# A nanobody on the methionine-rich face of hemerythrin

A methionine sits near the start of a helix in bacterial hemerythrin, just past a glycine-rich loop. With neighbouring methionines it offers a flexible, nonpolar surface, while the loop offers exposed backbone. This site is the target of a nanobody (VHH), mutated here one position at a time. Every structure and binding outcome described comes from prediction, and none from measurement.

Target sequence: MTPTELLKQEHRSIEEMLQVMEAVCKKLESGEQVSTDDLNNIVEFIKVFADKAHHGKEEDLLFVAMVDAGIPKEGGPVGMMLMEHDMGRNFVKGMGEAIQEYSSGNKEAATKIIENARNYASLLSNHIYKEDNILYPMADMHLSEDKQNELLGEFNIVQSEKIGNETYTRLLDTLNELKEKYLS

Starting nanobody: EVQLQASGGGLVQAGGSLRLSCAASGSLDDIDFVAWYRQSPGKERELVAKSANGFTKYADSVKGRFTISNDAAKNTVDLQMNSLKPEDTAVYYCNANSWKLVENSGSIDGVWGQGTQVTVSS

Predicted starting complex, target first:
Amino acid sequence: MTPTELLKQEHRSIEEMLQVMEAVCKKLESGEQVSTDDLNNIVEFIKVFADKAHHGKEEDLLFVAMVDAGIPKEGGPVGMMLMEHDMGRNFVKGMGEAIQEYSSGNKEAATKIIENARNYASLLSNHIYKEDNILYPMADMHLSEDKQNELLGEFNIVQSEKIGNETYTRLLDTLNELKEKYLS
Amino acid sequence: EVQLQASGGGLVQAGGSLRLSCAASGSLDDIDFVAWYRQSPGKERELVAKSANGFTKYADSVKGRFTISNDAAKNTVDLQMNSLKPEDTAVYYCNANSWKLVENSGSIDGVWGQGTQVTVSS
């Protein structure tokens, strides 16, 4: 398994959460109540699994290695991806704030939840496509086998020490529960 | 093919303002990423501001003073520079990239405009 293959596996899980988010948006849009616990669990998955773990491995490890191998940080695809990560963080912040308003009784905050969630999903779907089909092949081409093995070891340390293996597994279990509730 | 031209430089007193423009030969809709850089004599080129779809980031040295914006009528991406300081004296460059360029040509650096000189006198 290569570092980019591991990241692609995580993309499949993130894409499933994006589908859950859209199903939740449709329920909110129709005026149905959505569990505050479900909304908070979605945001936790995004902040921890998609951002702290997944984008953290990219920003701190993969993208650093790509820059060291001669791919420019600014003006090139790495810088473009870093900007898209920041855009996504802003949508997640807006979603979290709107969920707090919704939870405290302001049901009109549902509009802000929907807007931020759909903007995030649109950004991330296109972002994932570009990583899968353009950026990760570029990384595979520019990084030596030895460097890729080193990165994979460092990815495992992020998962076991920065995130925690139990937390990582729990987040995937949460995703599966939400999929059964909203996508079945 | 996109070509870029930076313009709007000149001499200005400290505390003054200038507006730089980065003109694209193609539609700005074909550009996914724009950045402004500057290079002072004896220094390396440094990032000033970057933008994608209205989302912007700035170097700490220019935050609150510089603003990147889109002028669709002129087909330009502009850099409004306010409260200019002598330390802002540099040649300013614009850079643009797109996922089409990366995908089609393997371009890792995008397209660079010619520089425009900004001189801030005390």

Numbering runs sequentially along each chain and follows no antibody scheme. The methionine is target M80, contacted at the outset by binder F33, N97 and W99. The binder's CDR2 lies against target M83, D86 and M87, and its K50 forms a salt bridge with target E74. Each variant is made from, and compared with, the best design so far, called the parent sequence.

## Where the glycine loop meets M80

N97R alters a CDR3 asparagine that hydrogen-bonds to the backbone of target G75 and rests against M80. Computed for N97R: weaker binding to the target. The variant has no reliable placement, so its contacts are unknown. A long, positively charged side chain may be hard to accommodate beside the loop.

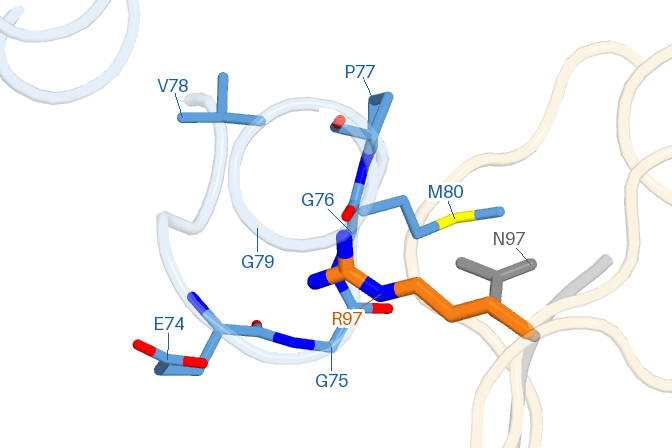
N97R, laid onto the earlier design's pose near target G75, G76 and M80, with the old side chain gray, the new one orange and target residues blue. Only one of the repeated predictions is pictured each time, with dashes for its possible hydrogen bonds; the text goes by what most predictions agree on, which may be fewer bonds.

N97E replaces the same asparagine, again the partner of target G75 and M80. Were the binder to take on N97E, the predicted result would be a large improvement in binding. E97 lies against target G76, binder N95 now touches G75 and hydrogen-bonds to its backbone, and binder D109 meets target P72. Glutamate appears to seat CDR3 better along the loop. N97E enters the parent sequence.

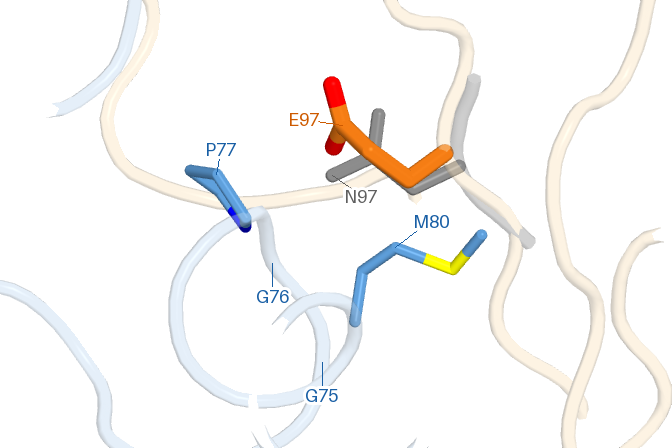
N97E beside target G75, G76, P77 and M80.

F33P changes a CDR1 phenylalanine that contacts target G76 and M80. With F33P, predicted binding deteriorates sharply versus the parent sequence, and no dependable pose emerges. Proline restricts the backbone and lacks an amide hydrogen, so it may distort this part of the binder.

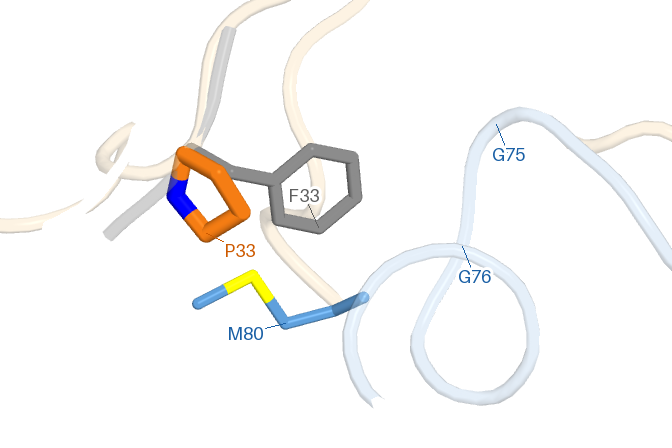
F33P, laid onto the earlier design's pose near target G75, G76 and M80.

## The helix face and the loop backbone

F55I exchanges the CDR2 ring resting on target M87 for a branched aliphatic group. The computed outcome is much weaker binding, with the binder's position left uncertain. Isoleucine is also hydrophobic, which suggests that the breadth or flatness of the ring matters here.

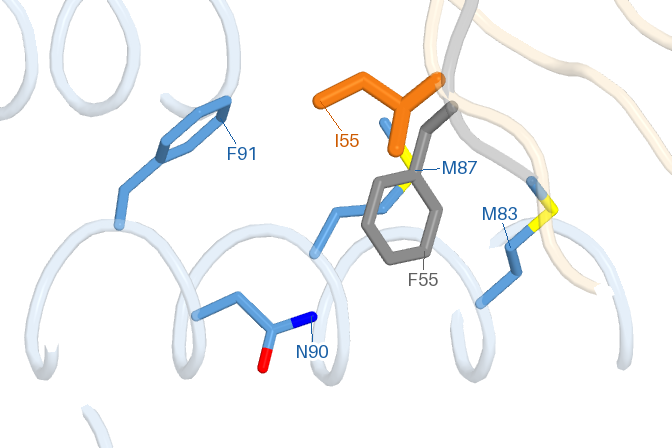
F55I near target M83, M87 and F91.

G110H adds a side chain to a CDR3 glycine whose backbone hydrogen-bonds to that of target G75. Were the binder to adopt it, a large loss of binding would be expected. H110 still touches G75 and bonds to its backbone, and binder I108 reaches target P77. However, binder N95 loses G75, and the salt bridge from binder K50 to target E74 disappears. Glycine probably permits a close approach that histidine obstructs.

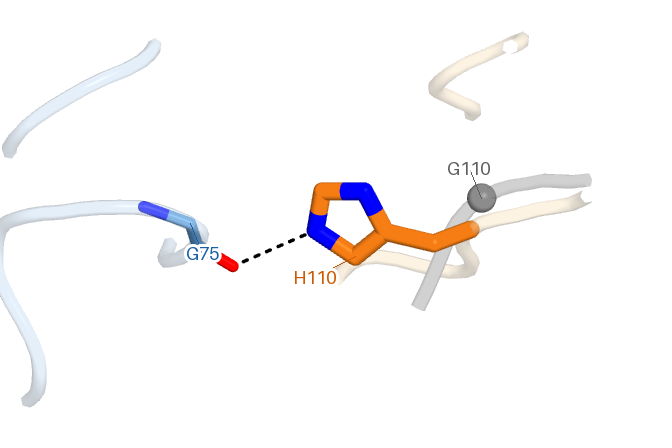
G110H beside target G75, with the old binder laid onto the new pose.

V102W enlarges a CDR3 valine that only grazes target P77, I134 and M138. Modelled binding falls far below that of the parent sequence. The tryptophan lies on target P77 and M80, and binder F55 picks up target D86, but binder N95 and E97 come away from G75 and G76. The indole seems to make its contacts at the expense of those along the loop.

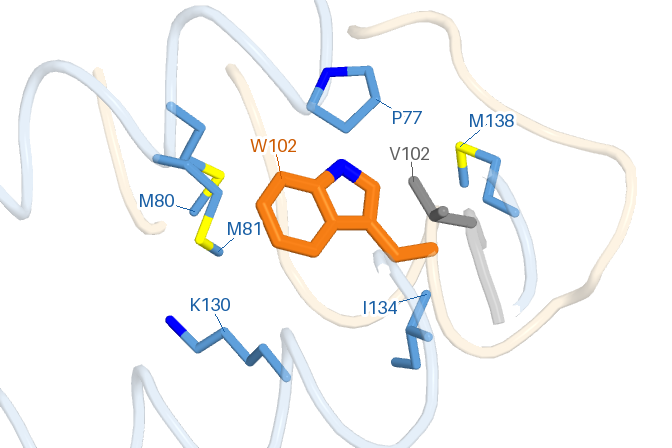
V102W among target P77, M80, I134 and M138.

K50Q removes the charge from a CDR2 lysine that pairs with target E74, hydrogen-bonds to the backbone of G79 and touches M83. Computed for K50Q: essentially unaltered binding. Glutamine keeps only the M83 contact. Hydrogen bonds from binder Y37 to E74 and from N95 to G75 also go, as does the contact of binder W112 with G75. The contacts do not explain this tolerance, though the salt bridge appears dispensable. The parent sequence retains K50.

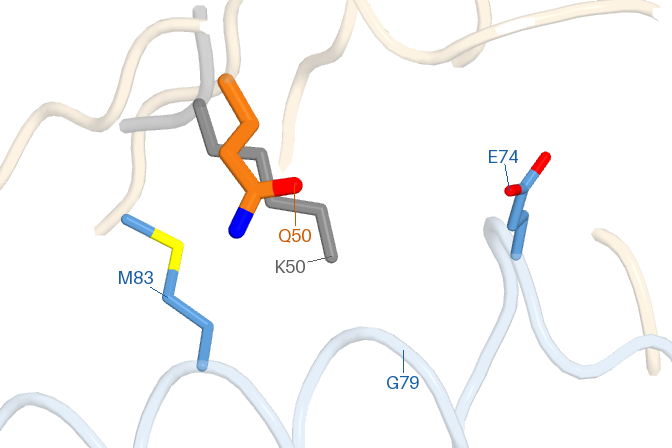
K50Q near target E74, G79 and M83.

F55K puts a flexible, charged chain in place of the ring on target M87. Were the binder to carry F55K, the predicted result would be a large loss of binding. The model cannot place this variant with confidence. Lysine offers no flat face to the methionine, and its charge would be costly to bury.

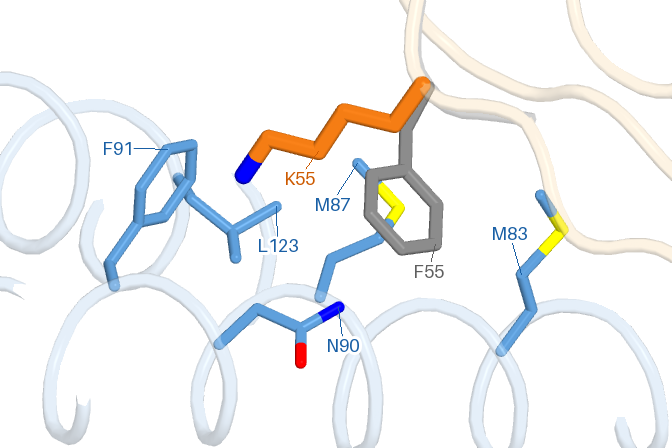
F55K, laid onto the earlier design's pose near target M83, M87 and F91.

E97S shortens the glutamate that lies against target G76. Predicted binding deteriorates greatly versus the parent sequence. Serine merely brushes target M80. Binder F55 gains target D86, but the hydrogen bonds from binder Y37 to E74 and N95 to G75 are lost, along with W112's contact with G75. Since asparagine and arginine also fare worse, glutamate's combination of reach and negative charge is probably what suits this position.

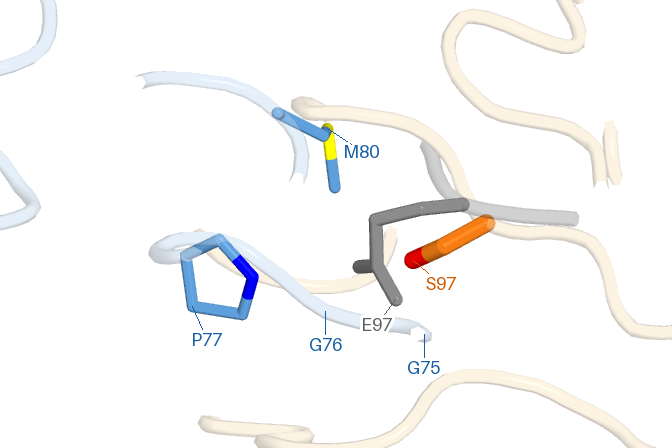
E97S near target G75, G76, P77 and M80.

F55A trims the side chain on target M87 to a methyl group. The computed outcome is far weaker binding, without a trustworthy pose. Alanine presumably leaves M87 uncovered, and like isoleucine and lysine it cannot supply an aromatic surface.

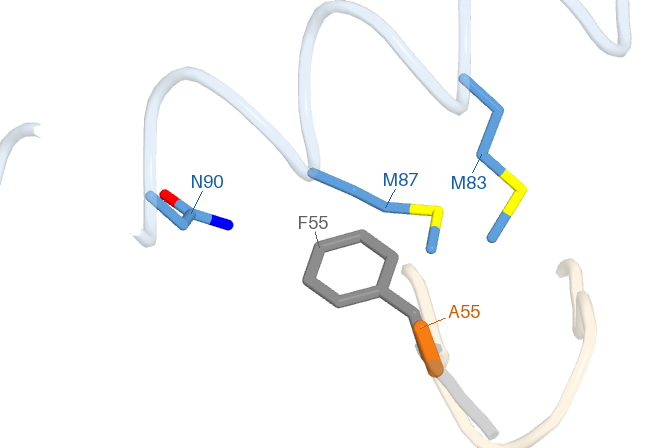
F55A, laid onto the earlier design's pose near target M83, M87 and N90.

## CDR1 and the rim of CDR3

F33A removes the CDR1 ring that contacts target G76 and M80. Were the binder to take on F33A, the predicted result would be an improvement in binding. Alanine still touches M80, while the salt bridge between binder K50 and target E74 lapses. No added contact accounts for the gain. The ring may crowd the loop, and alanine would relieve this without proline's backbone constraint. F33A joins N97E in the parent sequence.

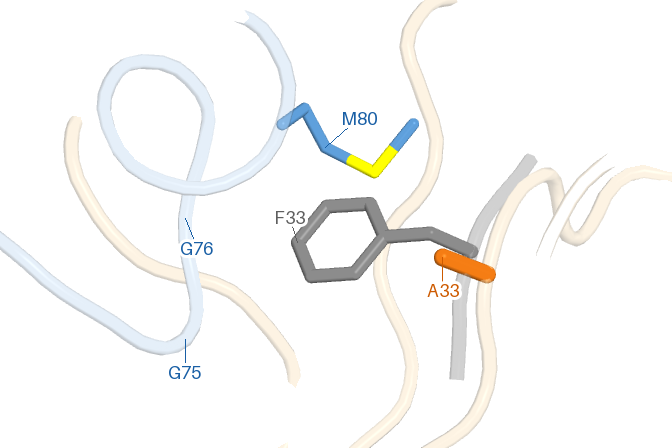
F33A beside target G75, G76 and M80.

I108F alters a CDR3 isoleucine set against target I71, P72 and M138. With I108F, modelled binding declines relative to the parent sequence. The ring keeps I71 and M138 and reaches target H142, but neither it nor binder D109 now touches P72. The larger group probably nudges this stretch of CDR3 off the proline.

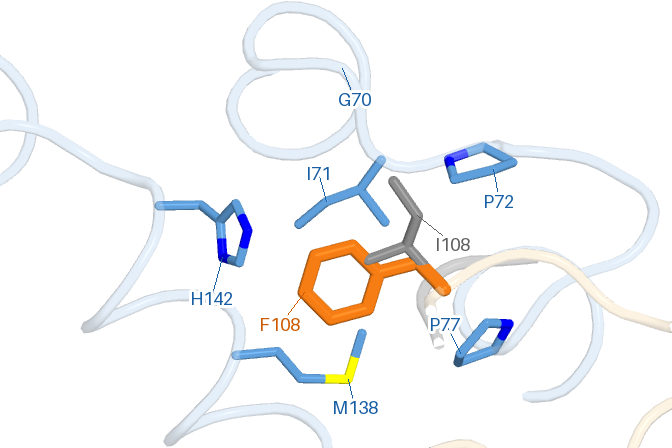
I108F among target I71, P72, M138 and H142.

D32A removes a CDR1 carboxylate that has only glancing contact with target M80. Computed for D32A: much weaker binding. Alanine touches M80 just as lightly, so the contacts leave the loss unexplained. The aspartate may help to shape the binder's own loops.

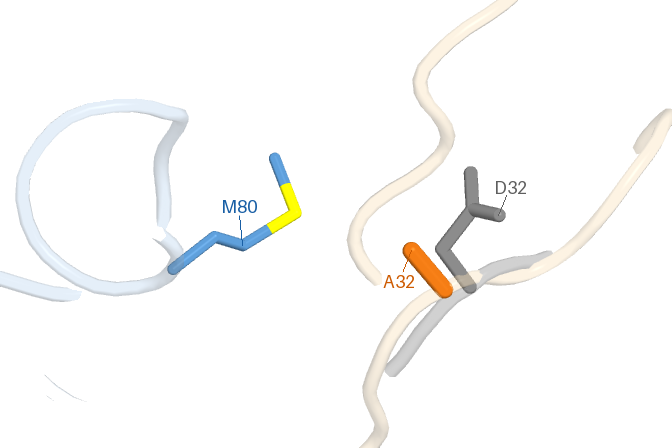
D32A near target M80.

D109F replaces the CDR3 aspartate resting on target P72. Were the binder to adopt D109F, a loss of binding would be expected. The ring lies instead across target G75, G76, P77 and M80, while binder N95 loses G75 and E97 loses M80. It seems to compete with its neighbours for a surface they already cover.

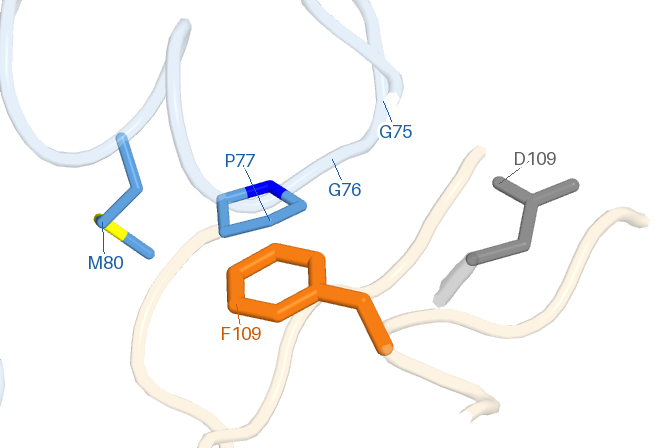
D109F beside target G75, G76, P77 and M80, with the old binder laid onto the new pose.

N95Y enlarges the CDR3 asparagine that touches target G75 and hydrogen-bonds to its backbone. Predicted binding deteriorates steeply versus the parent sequence. Tyrosine keeps both interactions, but the pose shifts. Binder N53 bonds to target N126, F55 meets L123 and K57 meets M83, while binder A52 leaves M83 and E97 leaves G75 and G76. The ring probably preserves the local bond only by displacing the binder.

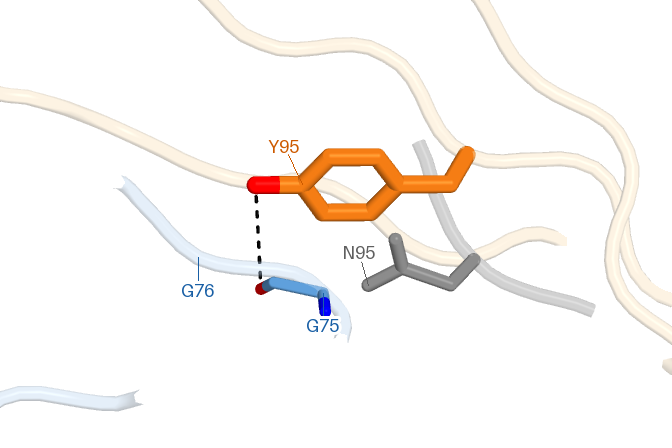
N95Y beside target G75 and G76.

S107L changes a CDR3 serine that just skims target P77 and M138. The computed outcome is weaker binding. Leucine finds no lasting contact with the target, binder N95 loses G75, and binder V102 loses P77. The added bulk may alter the shape of CDR3 while burying nothing against the target.

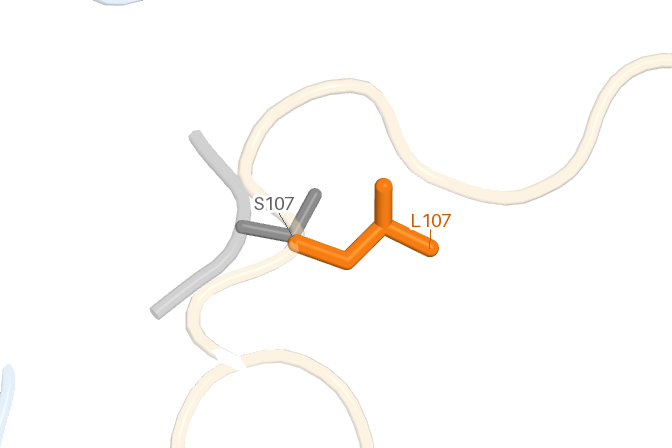
S107L, with no target residue close enough to be drawn.

## CDR2 along the methionine helix

A52L extends a CDR2 alanine that touches target M83. Were the binder to take on A52L, the predicted result would be an improvement in binding. Leucine spans target M80, M83 and E84, and binder K57 also settles against M83. It appears to fill spare room along the helix, where flexible methionines can mould around a branched nonpolar group. A52L is carried into the parent sequence.

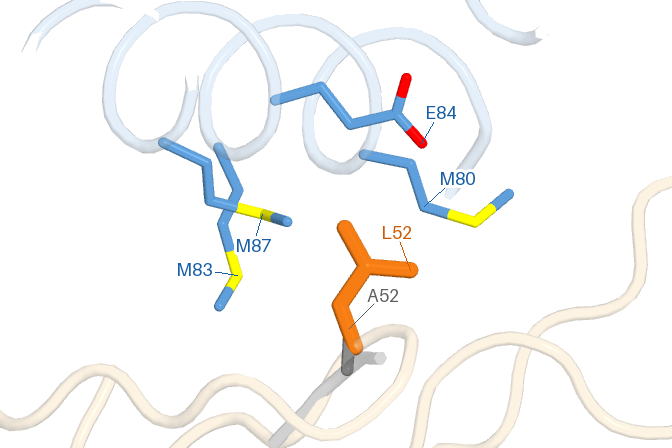
A52L against target M80, M83, E84 and M87.

F55Y adds a hydroxyl to the ring that now rests on target M87 and F91. With F55Y, predicted binding holds about steady versus the parent sequence. Tyrosine contacts the same residues, supporting the inference that an aromatic ring is what this position needs. The parent sequence keeps F55.

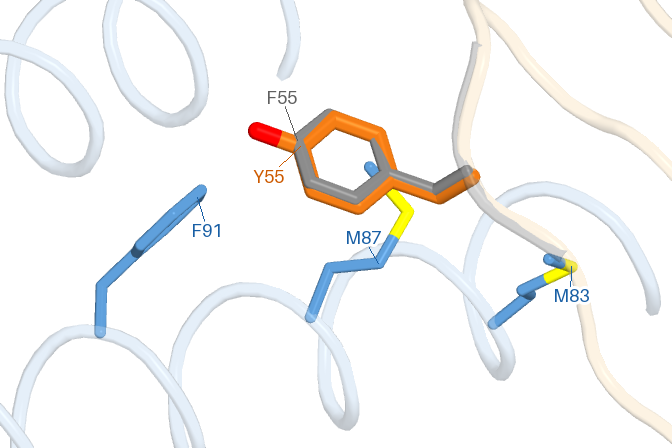
F55Y near target M83, M87 and F91.

## The assembled interface

The best design overall is F33A+A52L+N97E. It has a confidently modelled interface and is predicted to bind far better than the starting nanobody.

Final nanobody: EVQLQASGGGLVQAGGSLRLSCAASGSLDDIDAVAWYRQSPGKERELVAKSLNGFTKYADSVKGRFTISNDAAKNTVDLQMNSLKPEDTAVYYCNAESWKLVENSGSIDGVWGQGTQVTVSS

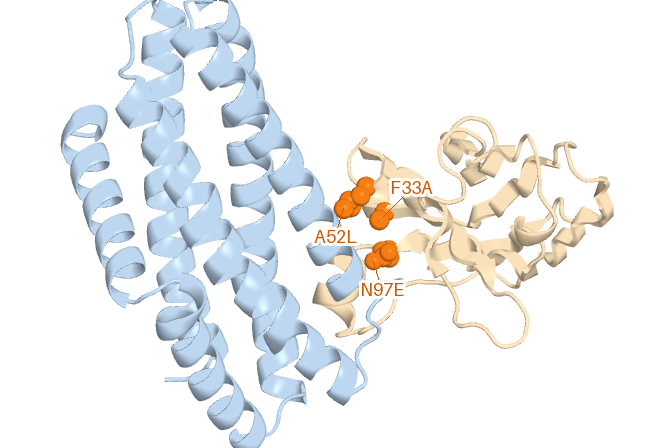
The whole final complex, with the target pale blue, the binder pale orange and side chains that differ from the start as orange spheres.

On the methionine helix, the predictions favor nonpolar side chains of the appropriate size: alanine at binder position 33 beside target M80, leucine at 52 across M80, M83 and E84, and phenylalanine or tyrosine at 55 over M87 and F91. Binder W99 covers target P77, M80, M81, K130 and I134, although no variant tests its contribution.

At the glycine loop, they favor close contact with the target's backbone. Binder E97 hydrogen-bonds to G76, while N95, G110 and framework Y37 bond to G75. Binder V102, I108 and D109 line the rim around target P72, P77, I134 and M138. A salt bridge to target E74 appears optional.

The predictions argue against proline at binder position 33, loss of the ring at 55, arginine or serine at 97, and alanine in place of D32. They also disfavor the bulkier residues tried at 95, 102 and 107 to 110, each of which costs existing contacts on or beside the loop. In these models, extra bulk pays at position 52 on the helix, while the loop is best left with the compact partners that already fit it.